The target was L-threonylcarbamoyladenylate synthase from Flavobacteriales.

Target sequence: MYENNNINVFCDCLEDGKTLLYPTDTIWGLGCDSTNQTAVKKIYSIKKRDLSKPLIALVADKEMLVQYVEALPKNIDNLLVTDQPTTIIYPIGKGLSKGVIAHNGSVAIRIPAAGFALDLVKSFGKPIVSTSANISDAPIPESFDEIDPHILAQVDEVVPLNKEKVASIPSQVLQIMPDGSVKQLR

Starting nanobody, numbered sequentially along the chain: QVQLQESGGGLVQPGGSLRLSCAASGRTLSGFNVSWFRQAPGKEREFVAVAHAVAGTTFYADSVQGRFTVSRDDAKNTVYLQMNSLKPEDTAVYYCAIKDPAKEYAGFDYWGQGTQVTVSS

Predicted structure:
């Protein structure tokens, strides 16, 4: 009930450039509209994160993905068909804010398998930043109760569900090399 | 553009209660998260509680969890901090603050002048 009724409210928050703390299929995510530079700057400020460390973005599906990368490798469908959370670094991103697009032009993107995060990015219709809910260099929270209250005070909104959920399977990270080959980084 | 005024502080015995108010003028608090901070002499300002605007959720520092309750009355343009079971270590100047969500950087953009709470026997 509350998940379906609350999505539009949080989509409106994202459209307004607000930061959001929300559950994902891995850990709690701190995020914003990936196309809003002011919102992305807020994420870096909240986390005290080094600007050289890019943020990842969530997209709903391949149709959304292709709008924000210059090219896909021929075997992309095989890379996207997995039951493990997977972040893929594409060599050239477009249409996203600095910080989401790294200094070298690359972009790290994940498609959530299921759940609130997938429903949110699908309804929002644009990529959503997803980063851990911690001050840089502090331990990554594995549950909502581990999130530093300072983060809770700084974020503009918190999705009020799944607070007892503990982090599950960590995401693997694949990098698409300039020659089209795939390198596993994690 | 927005002015915040805290009130309700005072001297109270350990185990007592106080209710602080944060009244806003110049702009409505509707749509803004309102946070409470406190600062004891010689210490850094520390987070106490926040009342989020849209989802209506509240969060508390560990040191006050279960004893303090934040609430908002948007019709009166006021946020309250109910402080129960007060301890001497709660002695501090209490501030309310709001963050303008349109600003690029973290931090709080508007602060009240503060209200003194003293817990002493």
């Amino acid at each position: 009930m509350y998940e379906n009724n609350n999505i539009n409210v949080f989509c409106d928050c994202l459209e307004d450039g607000k930061t959001l703390l929300y559950p994902t299929d891995t850990i709690w995510g701190l995020g914003c509209d990936s196309t809003n530079q002011t919102a992305v700057k807020k994420i870096y400020s909240i986390k005290k994160r080094d600007l050289s460390k890019p943020l990842i973005a969530l997209v709903a599906d391949k149709e959304m993905l292709v709008q924000y990368v210059e090219a896909l490798p021929k075997n992309i469908d095989n890379l996207l068909v997995t039951d493990q959370p997977t972040t893929i670094i594409y060599p050239i991103g477009k249409g996203l804010s600095k910080g989401v697009i790294a200094h070298n032009g690359s972009v790290a993107i994940r498609i959530p398998a299921a759940g609130f995060a997938l429903d949110l990015v699908k309804s929002f219709g644009k990529p959503i930043v997803s980063t851990s809910a911690n001050i840089s260099d502090a331990p990554i929270p594995e549950s909502f109760d581990e999130i530093d209250p300072h983060i809770l005070a700084q974020v503009d909104e918190v999705v009020p569900l799944n607070k007892e959920k503990v982090a599950s399977i960590p995401s693997q990270v694949l990098q698409i090399m300039p020659d089209g080959s795939v390198k596993q980084l994690r | 553009q927005v002015q915040l005024q805290e009130s309700g502080g005072g001297l109270v015995q350990p185990g007592g209660s106080l209710r602080l108010s944060c009244a806003a003028s110049g702009r409505t608090l509707s749509g803004f998260n309102v946070s409470w901070f406190r600062q004891a002499p010689g210490k850094e300002r520390e987070f106490v509680a926040v009342a989020h605007a849209v989802a209506g959720t509240t969060f508390y520092a560990d040191s006050v969890q279960g004893r303090f309750t934040v609430s908002r009355d948007d019709a009166k343009n006021t946020v309250y901090l109910q402080m129960n079971s007060l301890k001497p270590e709660d002695t501090a100047v209490y501030y309310c603050a709001i963050k303008d969500p349109a600003k690029e950087y973290a931090g709080f953009d508007y602060w009240g002048q503060g209200t003194q709470v003293t817990v002493s026997s």

Every structure and outcome here came from computational prediction, and none was measured in an assay.

The first design combined K99Q+E104W in CDR3, and the prediction was far worse binding. In the starting binder, Lys99 formed a salt bridge with target Asp156. Binder Glu104 formed another with target Lys41, lay against Thr38 and shared a backbone hydrogen bond with Lys42. The edited binder could not be placed reliably. Losing both charge pairs was a plausible cause, though neither edit could be blamed alone, and the starting sequence remained the incumbent.

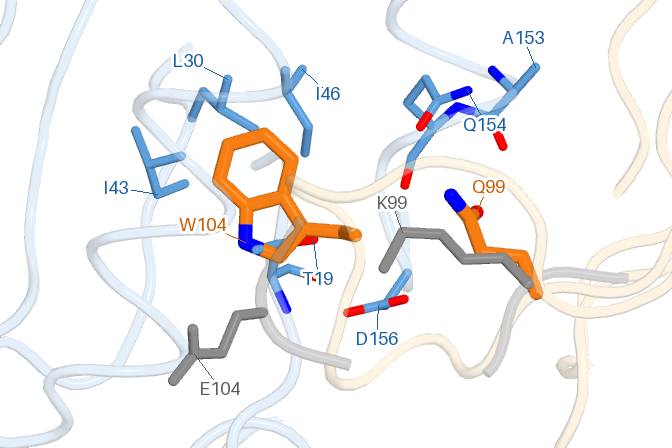
K99Q+E104W laid onto the earlier pose, with old side chains in gray, new ones in orange and target residues, including Ile46, Gln154 and Asp156, in blue. Dashes in these pictures mark polar contacts in a single prediction; the discussion ignores those that don't recur across predictions.

The sequence containing E104L alone was predicted to bind more loosely. It too had no dependable pose. Leucine could not replace the glutamate's salt bridge to target Lys41, which suggested that a hydrocarbon side chain was a poor match for this polar stretch of helix.

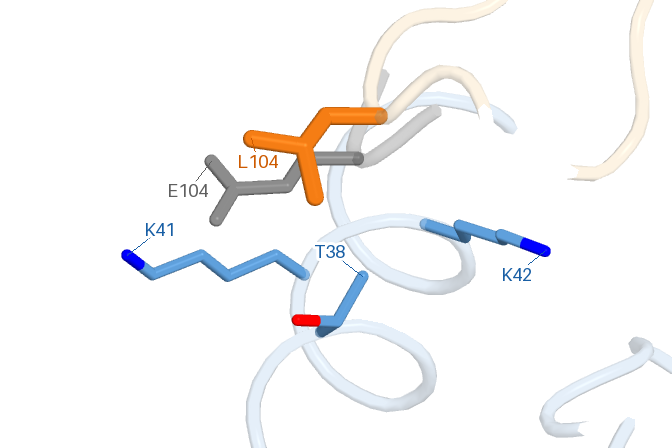
E104L beside target Thr38, Lys41 and Lys42.

Introduced into the starting binder, N33D+K103N was a large setback for predicted binding. Asn33 in CDR1 had hydrogen-bonded to the target backbone at Val155 and Asp156, whereas Lys103 in CDR3 only grazed target Lys42. The new contacts were uncertain. Aspartate lacks asparagine's hydrogen-bond donor and would bring negative charge near target Asp156, a possible explanation that the paired edits left unproven.

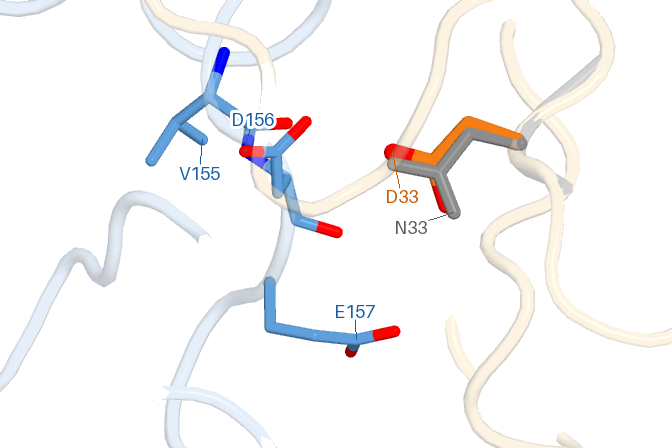
N33D laid onto the earlier pose, near target Val155, Asp156 and Glu157.

As for H52F+A55L in CDR2, the binder was predicted to hold the target more tightly. Binder His52 had hydrogen-bonded to the backbone of target Leu152 and Asp156 and rested against Val155 and Glu157. Phe52 gave up those bonds but lay along the whole target stretch from Val155 to Val158. Binder Leu55 kept alanine's contacts with target Phe10 and Pro160. Binder positions 54 and 55 both lost backbone hydrogen bonds to target Glu157, and Val54 lost contact with target Cys13. Broader nonpolar packing apparently outweighed these losses, and the design carrying both edits became the incumbent.

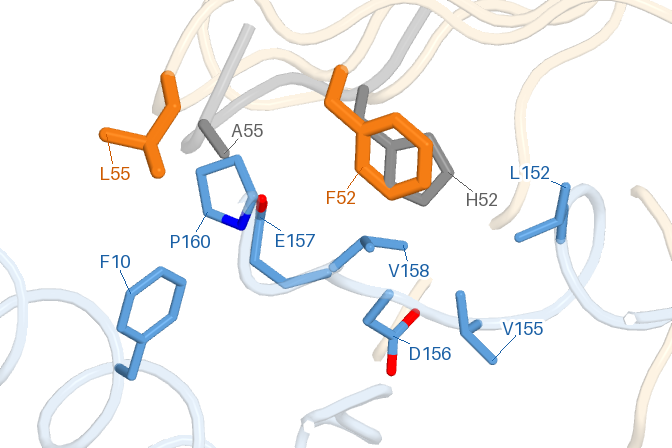
H52F+A55L among target Phe10, Leu152, Val155 to Val158, and Pro160.

For F52N+L55Y, the computed verdict was far worse than the incumbent. No trustworthy pose emerged. Asparagine offered much less surface than the ring that had covered target Val155 to Val158, while tyrosine brought extra bulk to the site beside target Phe10 and Pro160. Either edit could have contributed.

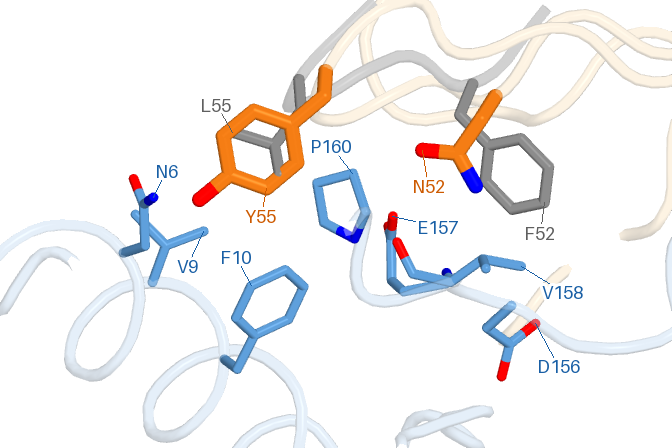
F52N+L55Y with target Asn6, Phe10, Asp156 to Val158, and Pro160.

The sequence containing F52I bound more loosely in the prediction. Where binder Phe52 had rested along target Val155 to Val158, Ile52 only brushed Asp156, Glu157 and Val158. Hydrophobicity alone therefore seemed insufficient: a short, branched side chain probably could not cover this loop as a flat ring did.

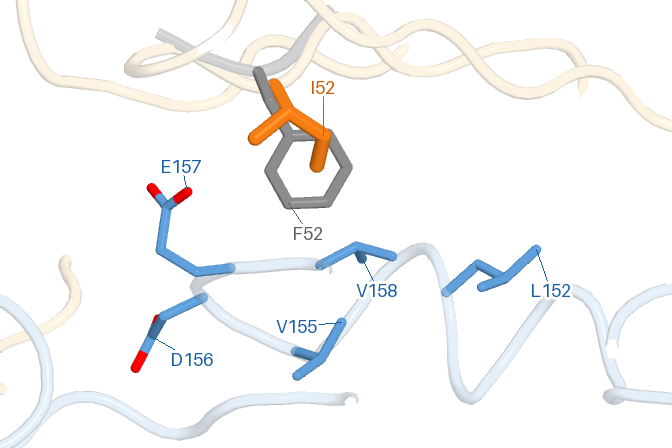
F52I beside target Leu152 and Val155 to Val158.

Introduced into the incumbent, S35A+F108G was a severe setback for modelled binding. Ser35 in CDR1 had made only glancing contact with target Ala153, while Phe108 in CDR3 sat against it. The variant's placement was unreliable. Removing the ring and making the loop more flexible seemed the likelier cause, but the edits were not tested separately.

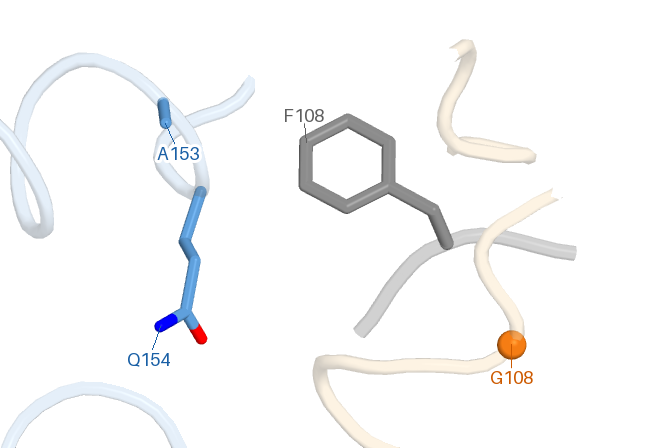
F108G next to target Ala153 and Gln154.

With T57W in CDR2, the binder was expected to bind about as well as the incumbent. Thr57 had scarcely reached target Pro160, and Trp57 settled against it. Aromatic rings often pair well with proline, yet this added contact brought no evident gain, and the edit was not kept.

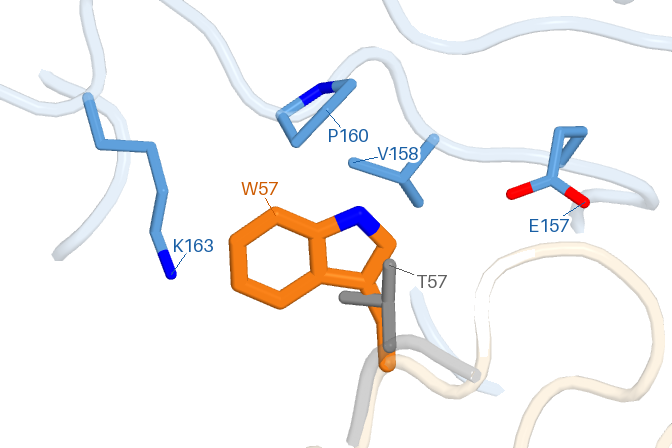
T57W near target Glu157, Val158, Pro160 and Lys163.

The prediction for L55K was far worse binding. Binder Lys55 gained a hydrogen bond to target Asn6 but lost leucine's packing against Phe10 and Pro160. A charged side chain apparently suited this nonpolar patch poorly, and the polar contact did not compensate.

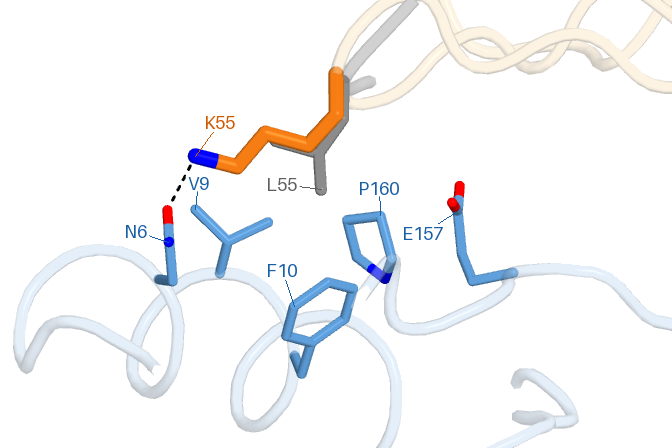
L55K with target Asn6, Phe10 and Pro160.

The sequence containing F52L+P101D was modelled as binding more loosely. Binder Leu52 still met target Glu157 and Val158 but lost phenylalanine's packing against Val155 and Asp156. In CDR3, Asp101 turned proline's contact with target Lys18 into a salt bridge and kept the backbone hydrogen bond to target Lys42. Reduced coverage of the loop may have outweighed the new charge pair, although losing proline's rigidity could also have mattered.

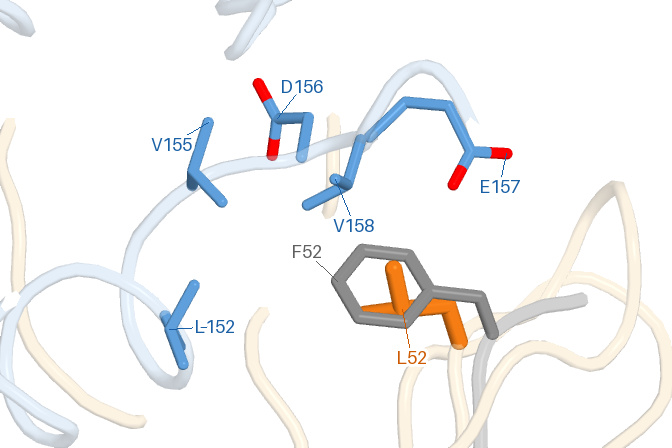
F52L beside target Leu152 and Val155 to Val158.

Introduced alone, L55Y was a setback for predicted binding. Binder Tyr55 retained the contacts with target Phe10 and Pro160 and added a hydrogen bond to Asn6, so the contacts did not explain the decline. The rigid ring may have fitted less comfortably than leucine. The larger loss with F52N+L55Y suggested that F52N had done additional harm there.

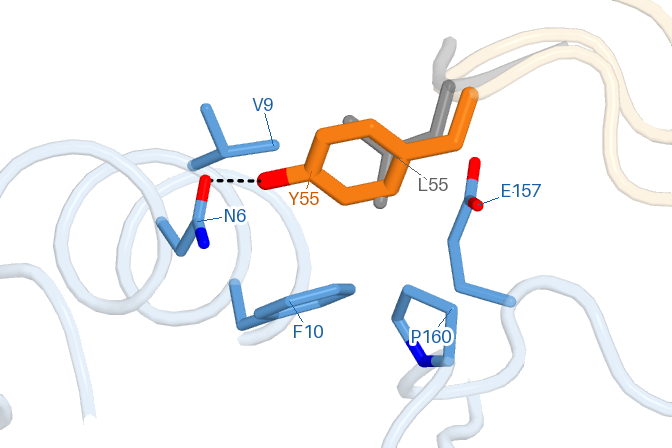
L55Y near target Asn6, Val9, Phe10 and Pro160.

As for L55F+F59W, both in CDR2, the binder was expected to hold the target far more loosely. Phe55 kept leucine's contacts with target Phe10 and Pro160 and also reached Asn6. Binder Phe59 had nestled among target Phe144, Leu152 and Val158, whereas Trp59 retained only the first two. Both edits enlarged side chains at nonpolar sites that may already have been well filled, but their separate costs were unknown.

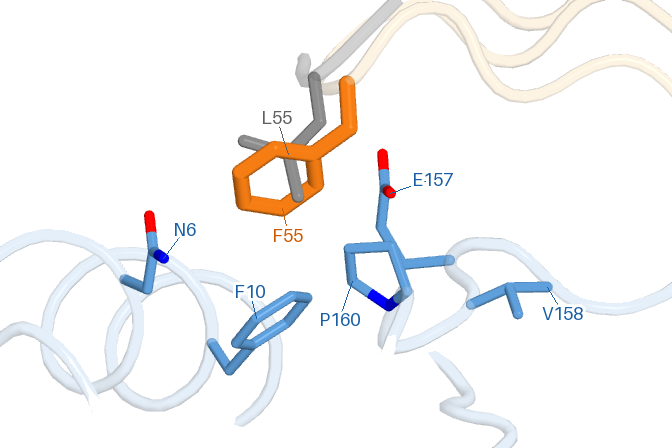
L55F with target Asn6, Phe10, Val158 and Pro160.

For K103Q+E104Q, the computed verdict was worse. Binder Gln103 grazed target Lys42 just as lysine had. Binder Gln104 stayed against target Thr38 but lost the salt bridge to Lys41 and the backbone hydrogen bond to Lys42. Since glutamine is nearly the size of glutamate, this pointed to the value of negative charge at position 104, though K103Q could have contributed.

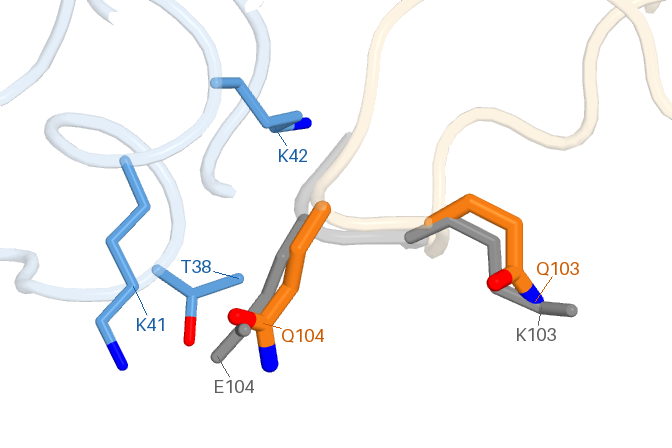
K103Q+E104Q beside target Thr38, Lys41 and Lys42.

The sequence containing Y105E in CDR3 was predicted to bind far more tightly. Tyrosine and glutamate alike made only marginal contact with target Ser45, so direct contacts did not account for the gain. An extra negative charge may have complemented the target helix bearing Lys41 and Lys42, or the loop may have settled differently. This design became the incumbent, carrying Y105E along with H52F+A55L.

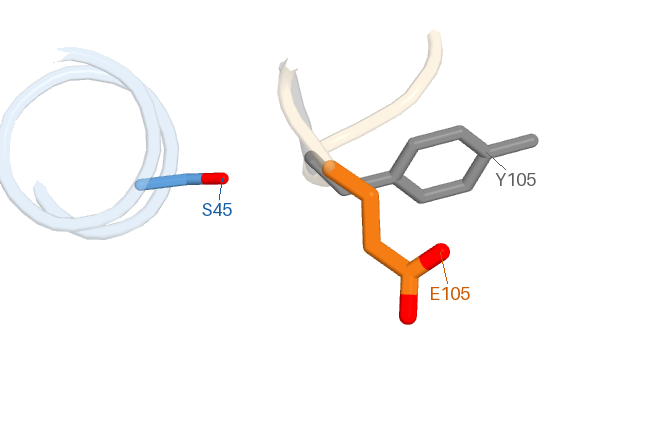
Y105E next to target Ser45.

Introduced into this incumbent, A106N was a setback for modelled binding. Ala106 in CDR3 had rested against target Ser45 and Ile46, with a backbone hydrogen bond to Ser45. Asn106 preserved the Ser45 interactions but exchanged Ile46 for target Gln154. A small methyl group probably suited the spot beside isoleucine better than a larger, polar amide.

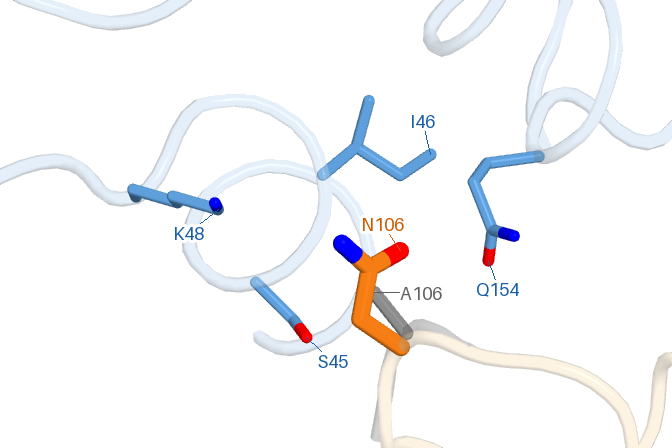
A106N among target Ser45, Ile46, Lys48 and Gln154.

With F52Y+E104L, the binder was predicted to bind more loosely. Tyr52 kept the ring's contacts along target Val155 to Val158 and added a hydrogen bond to the backbone of Leu152. In this incumbent, binder Glu104 lay against target Thr38 and Lys41 and hydrogen-bonded to Thr38. Leu104 touched both, and Lys42 as well, but lost the bond and the charge. E104L had already hurt on its own, making it the likelier cause, while the effect of F52Y remained unresolved.

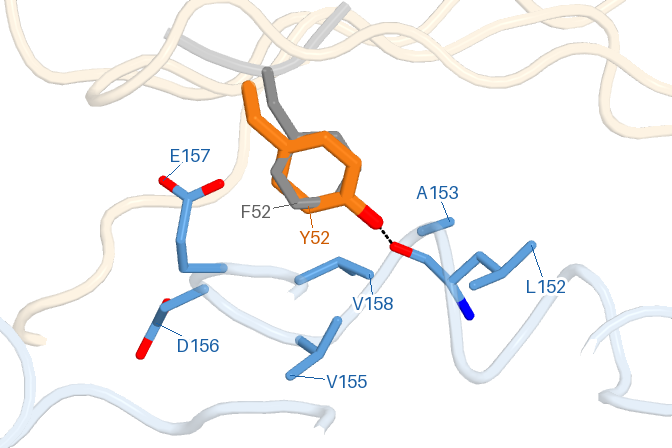
F52Y beside target Leu152, Ala153 and Val155 to Val158.

For V54K in CDR2, the prediction was little or no difference. Binder Val54 had leaned on target Glu157, whereas Lys54 lay against target Val9 and Cys13 and formed no salt bridge with the glutamate. One set of contacts apparently substituted for another, and the incumbent stood.

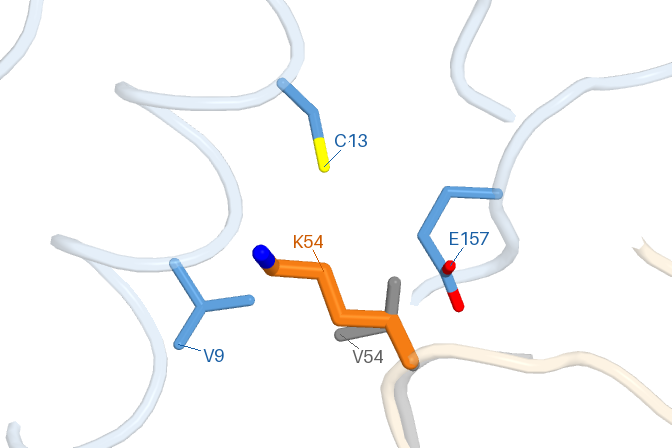
V54K near target Val9, Cys13 and Glu157.

The best design overall carried H52F+A55L+Y105E. It was predicted to bind far better than the starting nanobody, with moderate confidence in the modelled interface.

Final sequence: QVQLQESGGGLVQPGGSLRLSCAASGRTLSGFNVSWFRQAPGKEREFVAVAFAVLGTTFYADSVQGRFTVSRDDAKNTVYLQMNSLKPEDTAVYYCAIKDPAKEEAGFDYWGQGTQVTVSS

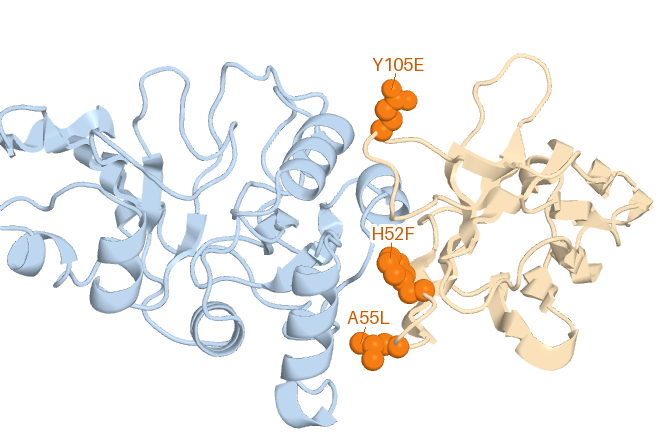
The final complex, with the target in pale blue, the binder in pale orange and the side chains of H52F+A55L+Y105E as orange spheres.

The predictions favored a CDR2 with nonpolar side chains of closely matched size: Phe52 along target Val155 to Val158, Leu55 against target Phe10 and Pro160, and Phe59 among target Phe144, Leu152 and Val158. Designs without a ring at binder position 52, or with a charge or a ring at 55, fared worse, even when they gained a hydrogen bond. Binder Phe47 and Phe108 both rested on target Ala153, and binder Asn33 hydrogen-bonded to the target backbone at Val155 and Asp156. The case for retaining Asn33, Phe59 and Phe108 came from paired edits, and Phe47 was never varied.

In CDR3, the predictions favored glutamates at 104 and 105, near the target's lysine-bearing helix, and a small alanine at 106 beside target Ile46. Binder positions 54 and 57 each tolerated a larger residue without benefit. The changes to avoid, on this evidence, were removing the charge at 104, placing polar groups against nonpolar patches, and enlarging side chains that already fitted their sites.